Side-chain swaps in an antibody Fv against a DUF5615 protein

The target was a bacterial DUF5615 domain-containing protein: MKILLDECTPHILKQRLPGFQITTVQELGWTGIKNGELLARAEKQFDVFITTDKNLRYQQNLSGRKLAIIELPTNEVPIVASLAPAIQDALATINAGDFVEIPLP

The starting Fv, with its heavy chain (HC) and light chain (LC) each numbered sequentially, was: VH: EVQLVQSGAEVKKPGASVKVSCKASGYTSTSPLMHWVRQAPGQGLEWIGGIILNSGRTFYRRKFQGRVTMTADTSTSTVYMELSSLRSEDTAVYYCARGTKFRGKTLDYWGQGTLVTVSS VL: DVQVTQSPSSLSASVGDRVTITCRSSQSLASPYGVNNLSWYLHKPGKAPQLLIYEASDRASGVPDRFSGSGSGTDFTLTISSLQPEDFATYYCQQYRRFPLTFGQGTKVEIK

Structure prediction before any mutation:
């Protein structure tokens, strides 16, 4: 399972999700790319996209994509760190084309 | 490549409990979600529940809630299913199964099955 | 809970026949992006079940081309284009859109 972290998604998840193959948008040099092109690139190389952008599903046509999306409720590092178990459970049950919202604790 | 090896057949009396084990070996790219499915004689496949190995979070079909307990030992890559208050209707072959990392809810890999017989 | 119902419950067919089995779901199995969370299994007595089809239409590794899946939303079909003697088995659909995971009641395919 190849996971891509969106630009604003806290990188603490690399540490808190051991055993997962996690790449950041920054590591790929994809910072500043608009959402439509970002998702098209992510679709080719990744299975899961983790984002804090709450408007993504309303702004983008996601029909027909197999890239799964996990939406975090915030970009605040301490809260996202505390959500690691919920994110890990979501990753364990997620399938192609899923959209999963992680609630605030 | 991926093997799921279950414990041997069991014969139990009504009211007893049974604990079936499922040990995974040889895997590199499998889901952490382990499922349990049974088939009673002359019946179809019935999903009992599942467990996420790392977190221990469980999902039970309502019919089994209160009688089933699933546990995991990640150090030995082994999952257990315990079914209590057994009745004759619980006579079945019990399977463990798991999917791939990206399809944890499909059942790509199956254990050999464990026959549990409940009789007086 | 999501219910899935198969039709027919059983059928008899000859080697070489085209066999069609349907699966209907009480709720849509499509993800928000249109990926259908339905799988098909083959089960022979004394053996573990075998995954045939996932995502409604994708064949699992090693599954012969004569097996195909189609459908979307609530209505799905497994087709065996030319029945072979080894295809004598019971076939199950399974939805995996929502927990609890549920199987259809099965379709027993008997060779005449």
């Amino acid at each position: 399972m190849k996971i891509l972290l969106d630009e604003c998604t806290p990188h603490i998840l690399k540490q808190r999700l051991p055993g997962f193959q996690i790449t950041t948008v920054q590591e790929l040099g994809w910072t500043g790319i608009k959402n439509g092109e970002l998702l098209a690139r992510a679709e080719k190389q990744f299975d899961v996209f983790i984002t804090t952008d709450k408007n993504l599903r309303y702004q983008q046509n996601l029909s027909g994509r197999k890239l799964a999306i996990i939406e975090l409720p915030t970009n605040e590092v301490p809260i996202v760190a505390s959500l690691a178990p919920a994110i890990q459970d979501a990753l364990a049950t997620i399938n192609a084309g899923d959209f999963v919202e992680i609630p605030l604790p | 490549e991926v093997q799921l090896v279950q414990s041997g057949a069991e014969v139990k009396k009504p009211g007893a409990s049974v604990k079936v084990s499922c040990k995974a070996s040889g895997y590199t790219s499998t889901s952490p979600l382990m499922h349990w499915v049974r088939q009673a004689p002359g019946q179809g496949l019935e999903w009992i529940g599942g467990i996420i190995l790392n977190s221990g979070r469980t999902f039970y079909r309502r019919k089994f809630q209160g009688r089933v307990t699933m546990t995991a030992d990640t150090s030995t890559s082994t999952v257990y299913m315990e079914l209590s208050s057994l009745r004759s209707e619980d006579t079945a072959v019990y399977y463990c199964a798991r999917g791939t990392k990206f399809r944890g809810k499909t059942l790509d890999y199956w254990g050999q099955g464990t026959l549990v017989t409940v009789s007086s | 809970d999501v219910q899935v119902t198969q039709s027919p419950s059983s059928l008899s067919a000859s080697v070489g026949d085209r066999v069609t089995i349907t699966c209907r779901s009480s709720q849509s199995l499509a993800s928000p992006y249109g990926v259908n969370n339905l799988s098909w299994y083959l089960h022979k007595p004394g053996k573990a079940p075998q995954l045939l089809i996932y995502e409604a239409s994708d064949r699992a590794s090693g599954v012969p081309d004569r097996f195909s899946g189609s459908g979307s939303g609530t209505d799905f079909t497994l087709t065996i284009s030319s029945l072979q003697p080894e295809d004598f088995a019971t076939y199950y659909c399974q939805q995996y859109r929502r927990f609890p995971l549920t199987f259809g009641q099965g379709t027993k395919v008997e060779i005449k």

All structures and effects on binding here were computed rather than measured, and may be mistaken.

The first mutant combined HC N54L and L107G with LC Y33F and N37Q. Its predicted affinity was higher, and it became the parent, the design on which further swaps were made. Where LC Asn37 had only grazed the target, the longer Gln37 reached a hydrogen bond with target Asp98. LC Phe33 kept the tyrosine's hydrophobic neighbors, target Leu62, Ile69 and Phe99. Neither HC swap made much contact, although HC Gly104 gained a backbone hydrogen bond to target Ile94. No single swap could be credited.

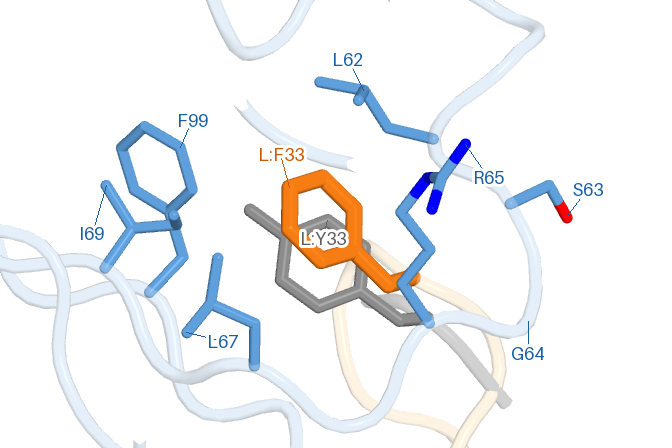
LC Y33F is shown near target Leu62, Ile69 and Phe99, with the old side chain gray, the new one orange and the target residues blue. The close-ups each come from a single predicted structure, whose polar contacts are dashed; the text goes by what most predictions agree on, which may be fewer bonds.

HC M34I and K105R came next, giving an expected stronger binder and a new parent. HC position 34 had no steady contact either way. In CDR-H3, HC Arg105 kept the lysine's salt bridge to target Asp98 and added a hydrogen bond to the backbone of target Thr93. Arginine's broad guanidinium group can serve several partners at once, which may have helped, though an indirect effect of HC Ile34 was also possible.

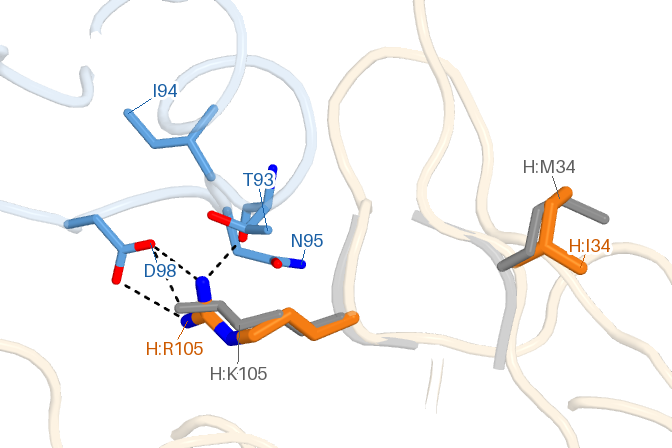
HC K105R and M34I are shown with target Thr93, Asn95 and Asp98.

With HC R105K and LC F33Y, the Fv was less likely to bind, by the model, and the parent stayed. HC Lys105 lost the hydrogen bond to target Thr93, while LC Tyr33, bearing a polar hydroxyl, lost contact with target Ile69. Either could have contributed.

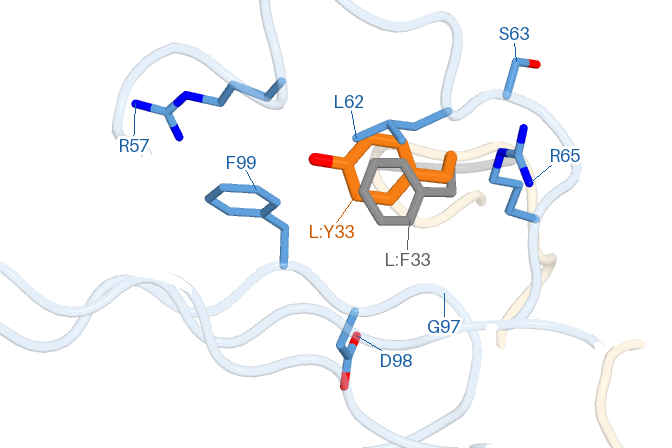
LC F33Y is shown with target Leu62, Gly97 and Phe99.

A mutant carrying HC S29D, S55N and F102L with LC S31N had lower predicted affinity and was dropped. HC Phe102, in CDR-H3, had rested against a patch that included target Val48, Ala68 and Ile94. Leucine lost these hydrophobic partners, plausibly because it was too small to span them. HC Asp29 also gave up serine's hydrogen bond to target Gly19, whereas both new asparagines preserved the hydrogen bonds at their positions.

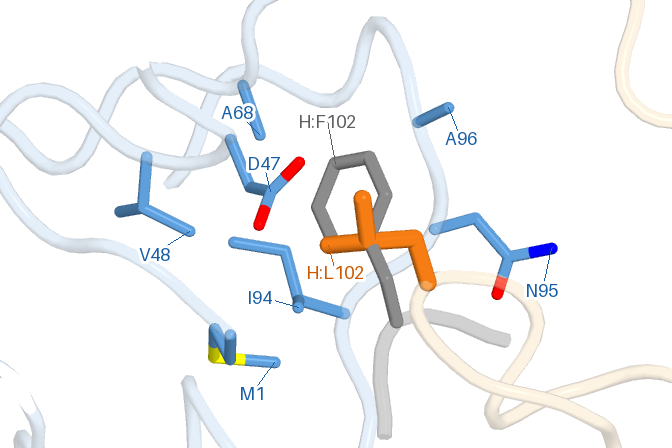
HC F102L is shown with target Asp47, Val48, Ala68 and Ile94.

Pairing HC S31F with LC S31G raised predicted affinity, and both swaps were carried forward. In CDR-H1, HC Ser31 had scarcely reached target Ala92, but phenylalanine settled against target Phe20. LC Gly31 gave up serine's hydrogen bond to the backbone of target Gly97. The new aromatic contact may have outweighed that loss, or glycine's flexibility may have suited CDR-L1.

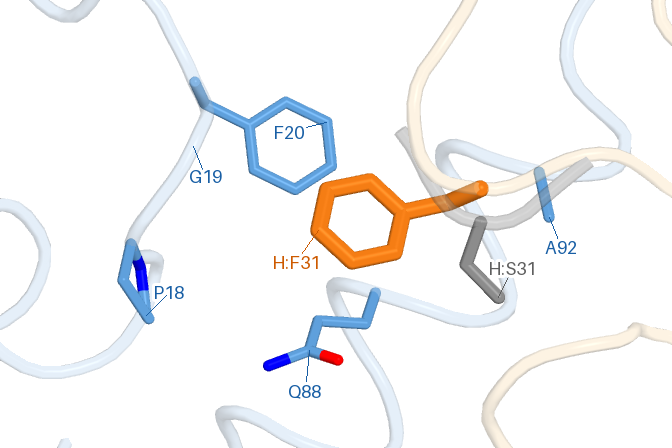
HC S31F is shown with target Gly19, Phe20 and Ala92.

LC F33M with LC E55M was expected to be a weaker binder and was not kept. LC Met33 retained the ring's partners and also touched target Arg65. In CDR-L2, LC Met55 still lay against target Lys66 but, being uncharged, could not form glutamate's salt bridge. That lost charge pair was the most visible explanation.

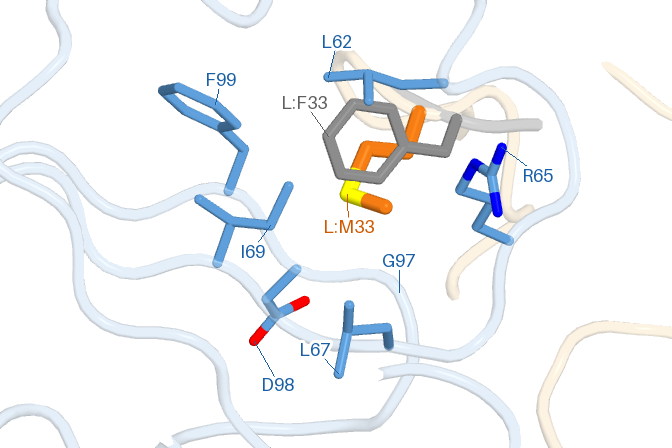
LC F33M is shown with target Leu62, Arg65, Ile69 and Phe99.

The next mutant carried HC L33N, S55R, F102Y and R103N. Predicted affinity was far lower, so the parent stood. HC Asn33 gained a hydrogen bond to target Ala92, HC Arg55 formed a salt bridge with target Asp89, and HC position 103 remained peripheral. However, HC Tyr102 had no steady contact at all, HC Gly104 lost its backbone bonds, and HC Phe31 left target Phe20. Burying a hydroxyl in the hydrophobic patch may have been costly enough to dislodge CDR-H3, and the new polar contacts evidently did not compensate.

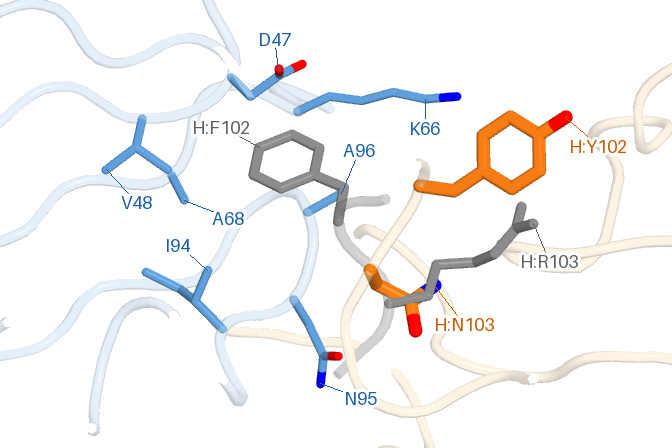
HC F102Y and R103N are shown with target Val48, Ala68, Ile94 and Asn95.

HC F31S and T106S, together with LC G31S and Q37N, made binding less likely, by the model, and were discarded. LC Ser31 recovered its bond to target Gly97, but HC Ser31 lost target Phe20. The shorter LC Asn37 bonded to target Asn95 instead of Asp98, and HC position 106 had little contact to lose. The result was consistent with a role for the HC Phe31 ring or the reach of LC Gln37, without separating them.

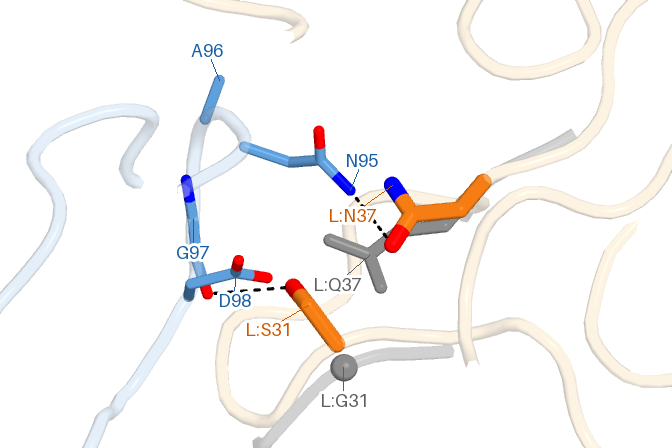
LC Q37N and G31S are shown with target Asn95, Gly97 and Asp98.

LC P32Y and F33I produced what was expected to be a much weaker binder, and neither was kept. LC Tyr32 added contact with target Arg57, but LC Ile33 no longer reached target Ile69 or Phe99. A short, branched side chain probably covered this surface less well than a flat ring, despite being hydrophobic.

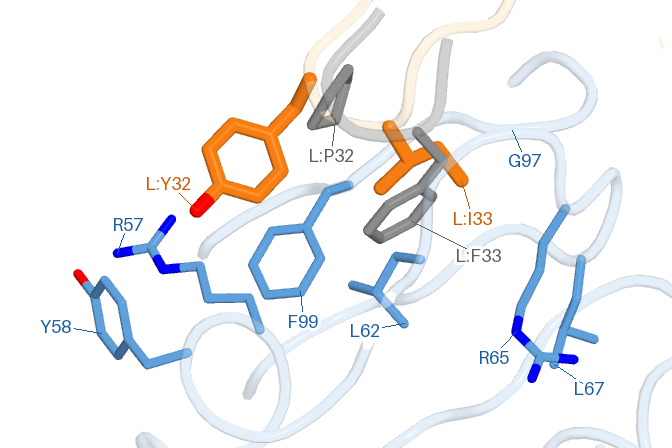
LC F33I and P32Y are shown with target Arg57, Leu62 and Phe99.

For HC T30S and S55I with LC E55D and Y96R, predicted affinity fell sharply, and the parent remained. In the parent, HC Ser55 bonded to target Asp89, LC Glu55 paired with target Lys66, and LC Tyr96 lay against target Asn95, while HC Thr30 was marginal. The mutant could not be placed reliably on the target, so there were no new contacts to explain the fall.

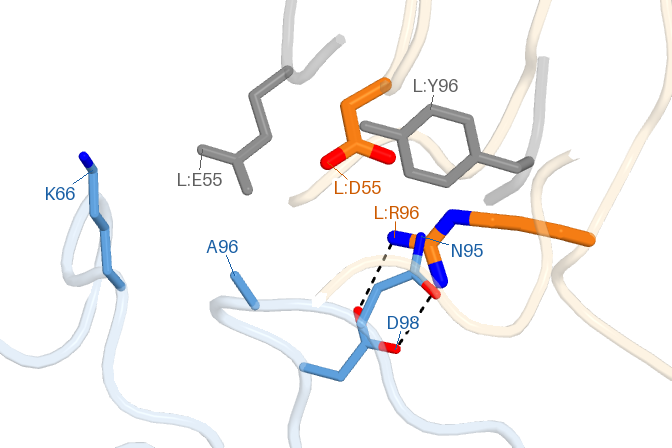
LC Y96R and E55D are shown with target Lys66, Asn95 and Asp98.

HC G104S and R105P left predicted affinity about the same and did not displace the parent. Both positions lost all steady contact, including the backbone bonds to target Ile94 and Asn95 and the salt bridge to target Asp98. LC Pro32 and Phe33 picked up some contact, but this did not readily explain the tolerance. A convincing salt bridge can thus be dispensable in a prediction.

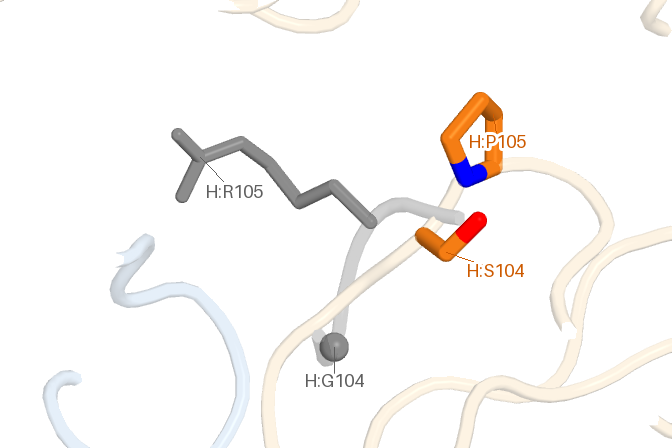
HC G104S and R105P are shown with the old binder laid onto the new pose and no target residue close enough to draw.

A mutant with LC P32Y and Y96S was about as likely to bind as the parent, by the model, and was not adopted. LC Tyr32 added hydrogen bonds to target Arg57 and Asp98, and LC Ser96 traded ring contact with target Asn95 for a backbone bond. Losses at HC Phe102 and Gly104 may have offset the gains. Tolerance of LC Tyr32 here pointed to LC F33I as the likelier culprit in their earlier pairing.

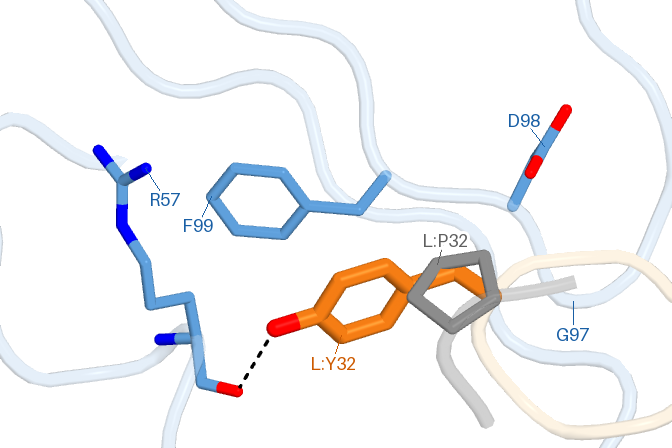
LC P32Y is shown with target Arg57, Asp98 and Phe99.

Predicted affinity was lower with LC F33K and V35I, which were set aside. LC Lys33 found a hydrogen bond to the backbone of target Leu67 but lost target Ile69 and Phe99, suggesting that a charged chain was a poor substitute for the ring. LC Ile35 exchanged target Gly97 for Ala96, and HC Gly104 lost its backbone bonds.

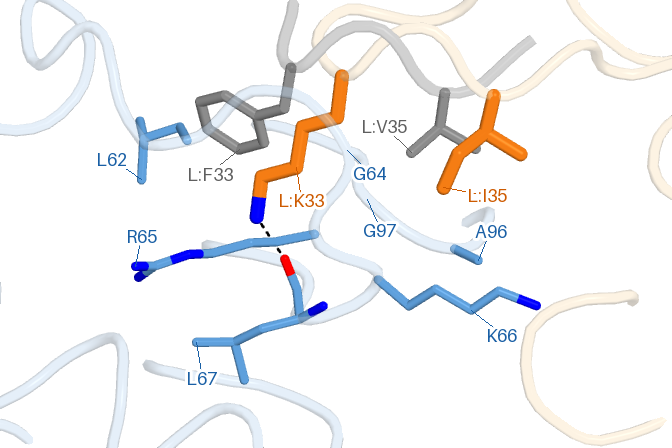
LC F33K and V35I are shown with target Leu62, Lys66, Leu67 and Ala96.

HC F31S, L54N and R105K with LC F33Y restored starting residues. This mutant was far less likely to bind, by the model, and was dropped. HC Ser31 lost target Phe20, although HC Thr30 touched it instead, and HC Lys105 lost the bond to target Thr93. HC position 54 stayed out of contact, and LC Tyr33 kept the ring's partners. These modest changes only partly explained so large a drop.

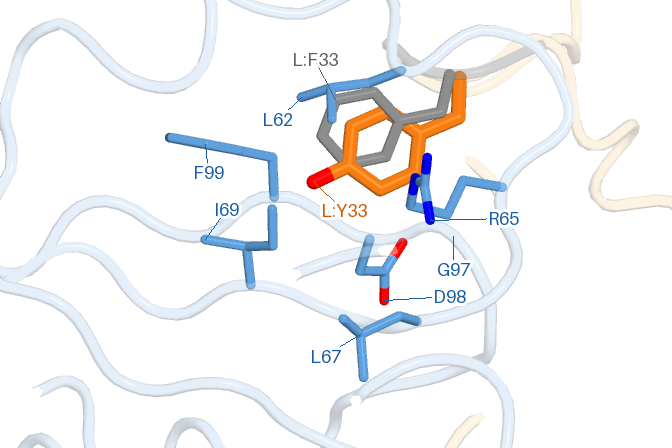
LC F33Y is shown with target Leu62, Ile69 and Phe99.

Combining LC F33L and D58P gave an expected weaker binder, leaving the parent in place. LC Leu33 held on to target Leu62 and Phe99 but lost target Ile69, and LC Pro58 could not replace aspartate's salt bridge to target Lys66. Both poorer hydrophobic coverage and the missing charge were plausible causes.

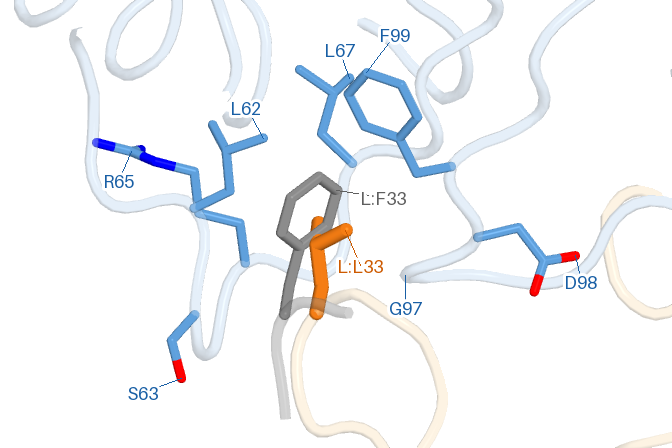
LC F33L is shown with target Leu62, Arg65 and Phe99.

LC F33Y and Y96H made no clear difference to predicted affinity and were not carried forward. LC Tyr33 lost target Ile69, and HC Gly104 lost its backbone bonds. In CDR-L3, LC His96 replaced tyrosine's ring contact with hydrogen bonds to target Asn95, a reasonable match for an amide that may have balanced the losses.

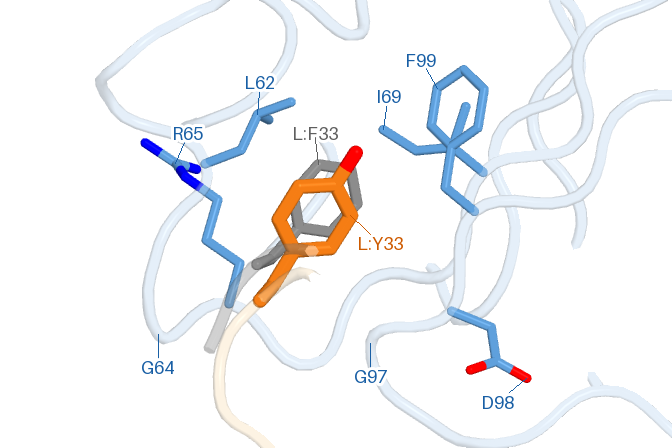
LC F33Y is shown with target Leu62, Gly64, Ile69 and Phe99.

With HC F102D and LC D58I, modelled affinity fell, and the parent was retained. HC Asp102 abandoned the hydrophobic patch and put a negative charge near target Asp47, where repulsion would be expected. LC Ile58 also lost the salt bridge to target Lys66, so the blame could not be divided.

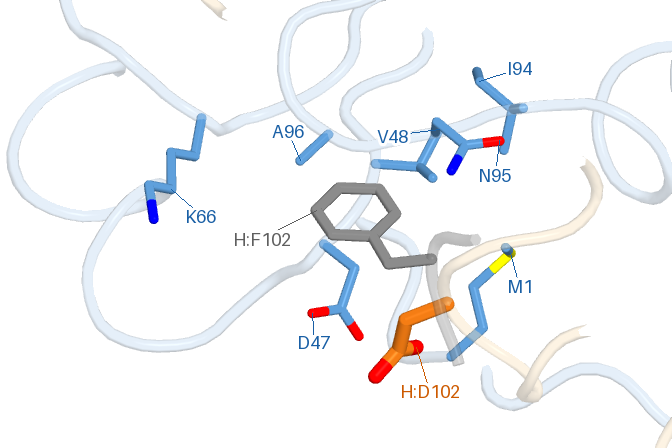
HC F102D is shown with target Asp47, Val48 and Ile94.

HC R105P with LC F33Y was expected to bind about as well as the parent, which stayed. HC Pro105 lost arginine's contacts, and LC Tyr33 lost target Ile69 and Gly97. Meanwhile, HC Arg103 took over the backbone bond to target Ile94 from HC Gly104 and touched target Thr93, suggesting that CDR-H3 could compensate by rearranging.

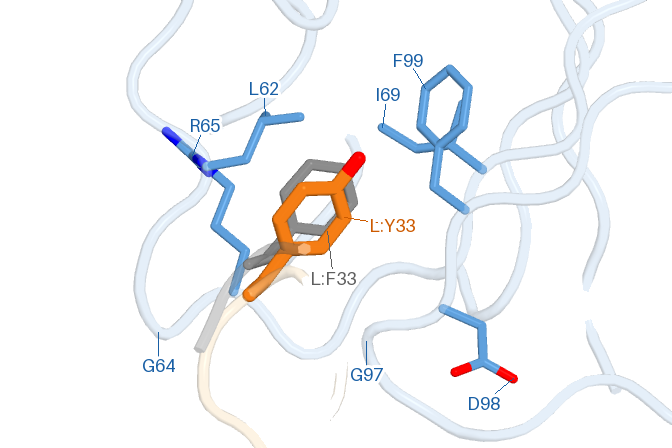
LC F33Y is shown with target Leu62, Ile69, Gly97 and Phe99.

The best design overall was the fifth mutant, carrying HC S31F, M34I, N54L, K105R and L107G with LC S31G, Y33F and N37Q. Its predicted affinity was far higher than that of the starting Fv, and its interface was modelled with moderate confidence.

Its sequence was: VH: EVQLVQSGAEVKKPGASVKVSCKASGYTSTFPLIHWVRQAPGQGLEWIGGIILLSGRTFYRRKFQGRVTMTADTSTSTVYMELSSLRSEDTAVYYCARGTKFRGRTGDYWGQGTLVTVSS VL: DVQVTQSPSSLSASVGDRVTITCRSSQSLAGPFGVNQLSWYLHKPGKAPQLLIYEASDRASGVPDRFSGSGSGTDFTLTISSLQPEDFATYYCQQYRRFPLTFGQGTKVEIK

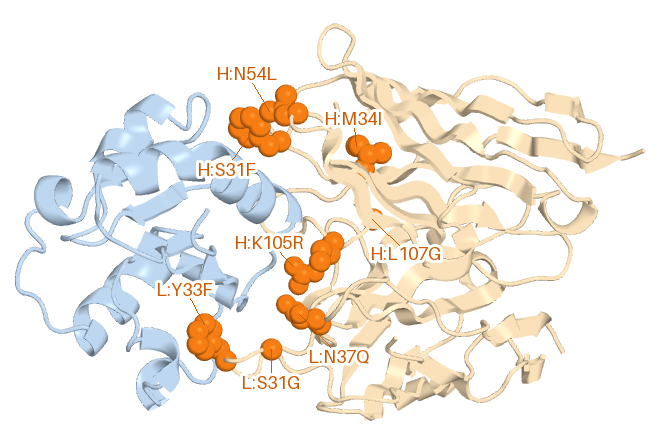
The whole final complex is shown with the target pale blue, the binder pale orange and the side chains that differ from the start as orange spheres.

The predictions favored phenylalanine on this target's hydrophobic surfaces: HC Phe102 against target Val48, Ala68 and Ile94, LC Phe33 against target Leu62, Ile69 and Phe99, and HC Phe31, introduced alongside LC Gly31, against target Phe20. Around these, they favored acidic LC Glu55 and Asp58 beside target Lys66, LC Gln37 reaching target Asp98, and a small polar HC Ser55 beside target Asp89. Designs with arginine at HC 105 fared better than those with lysine, yet proline was tolerated, so the charge there appeared optional. LC 96 accepted serine or histidine, and LC 33 sometimes accepted tyrosine.

The predictions disfavored mutants with a nonaromatic residue at LC 33, with leucine, tyrosine or aspartate at HC 102, or without either one of the acids facing target Lys66. Because swaps always came in groups, these preferences remained inferences, but added polar contacts did not rescue the mutants that lost an aromatic anchor.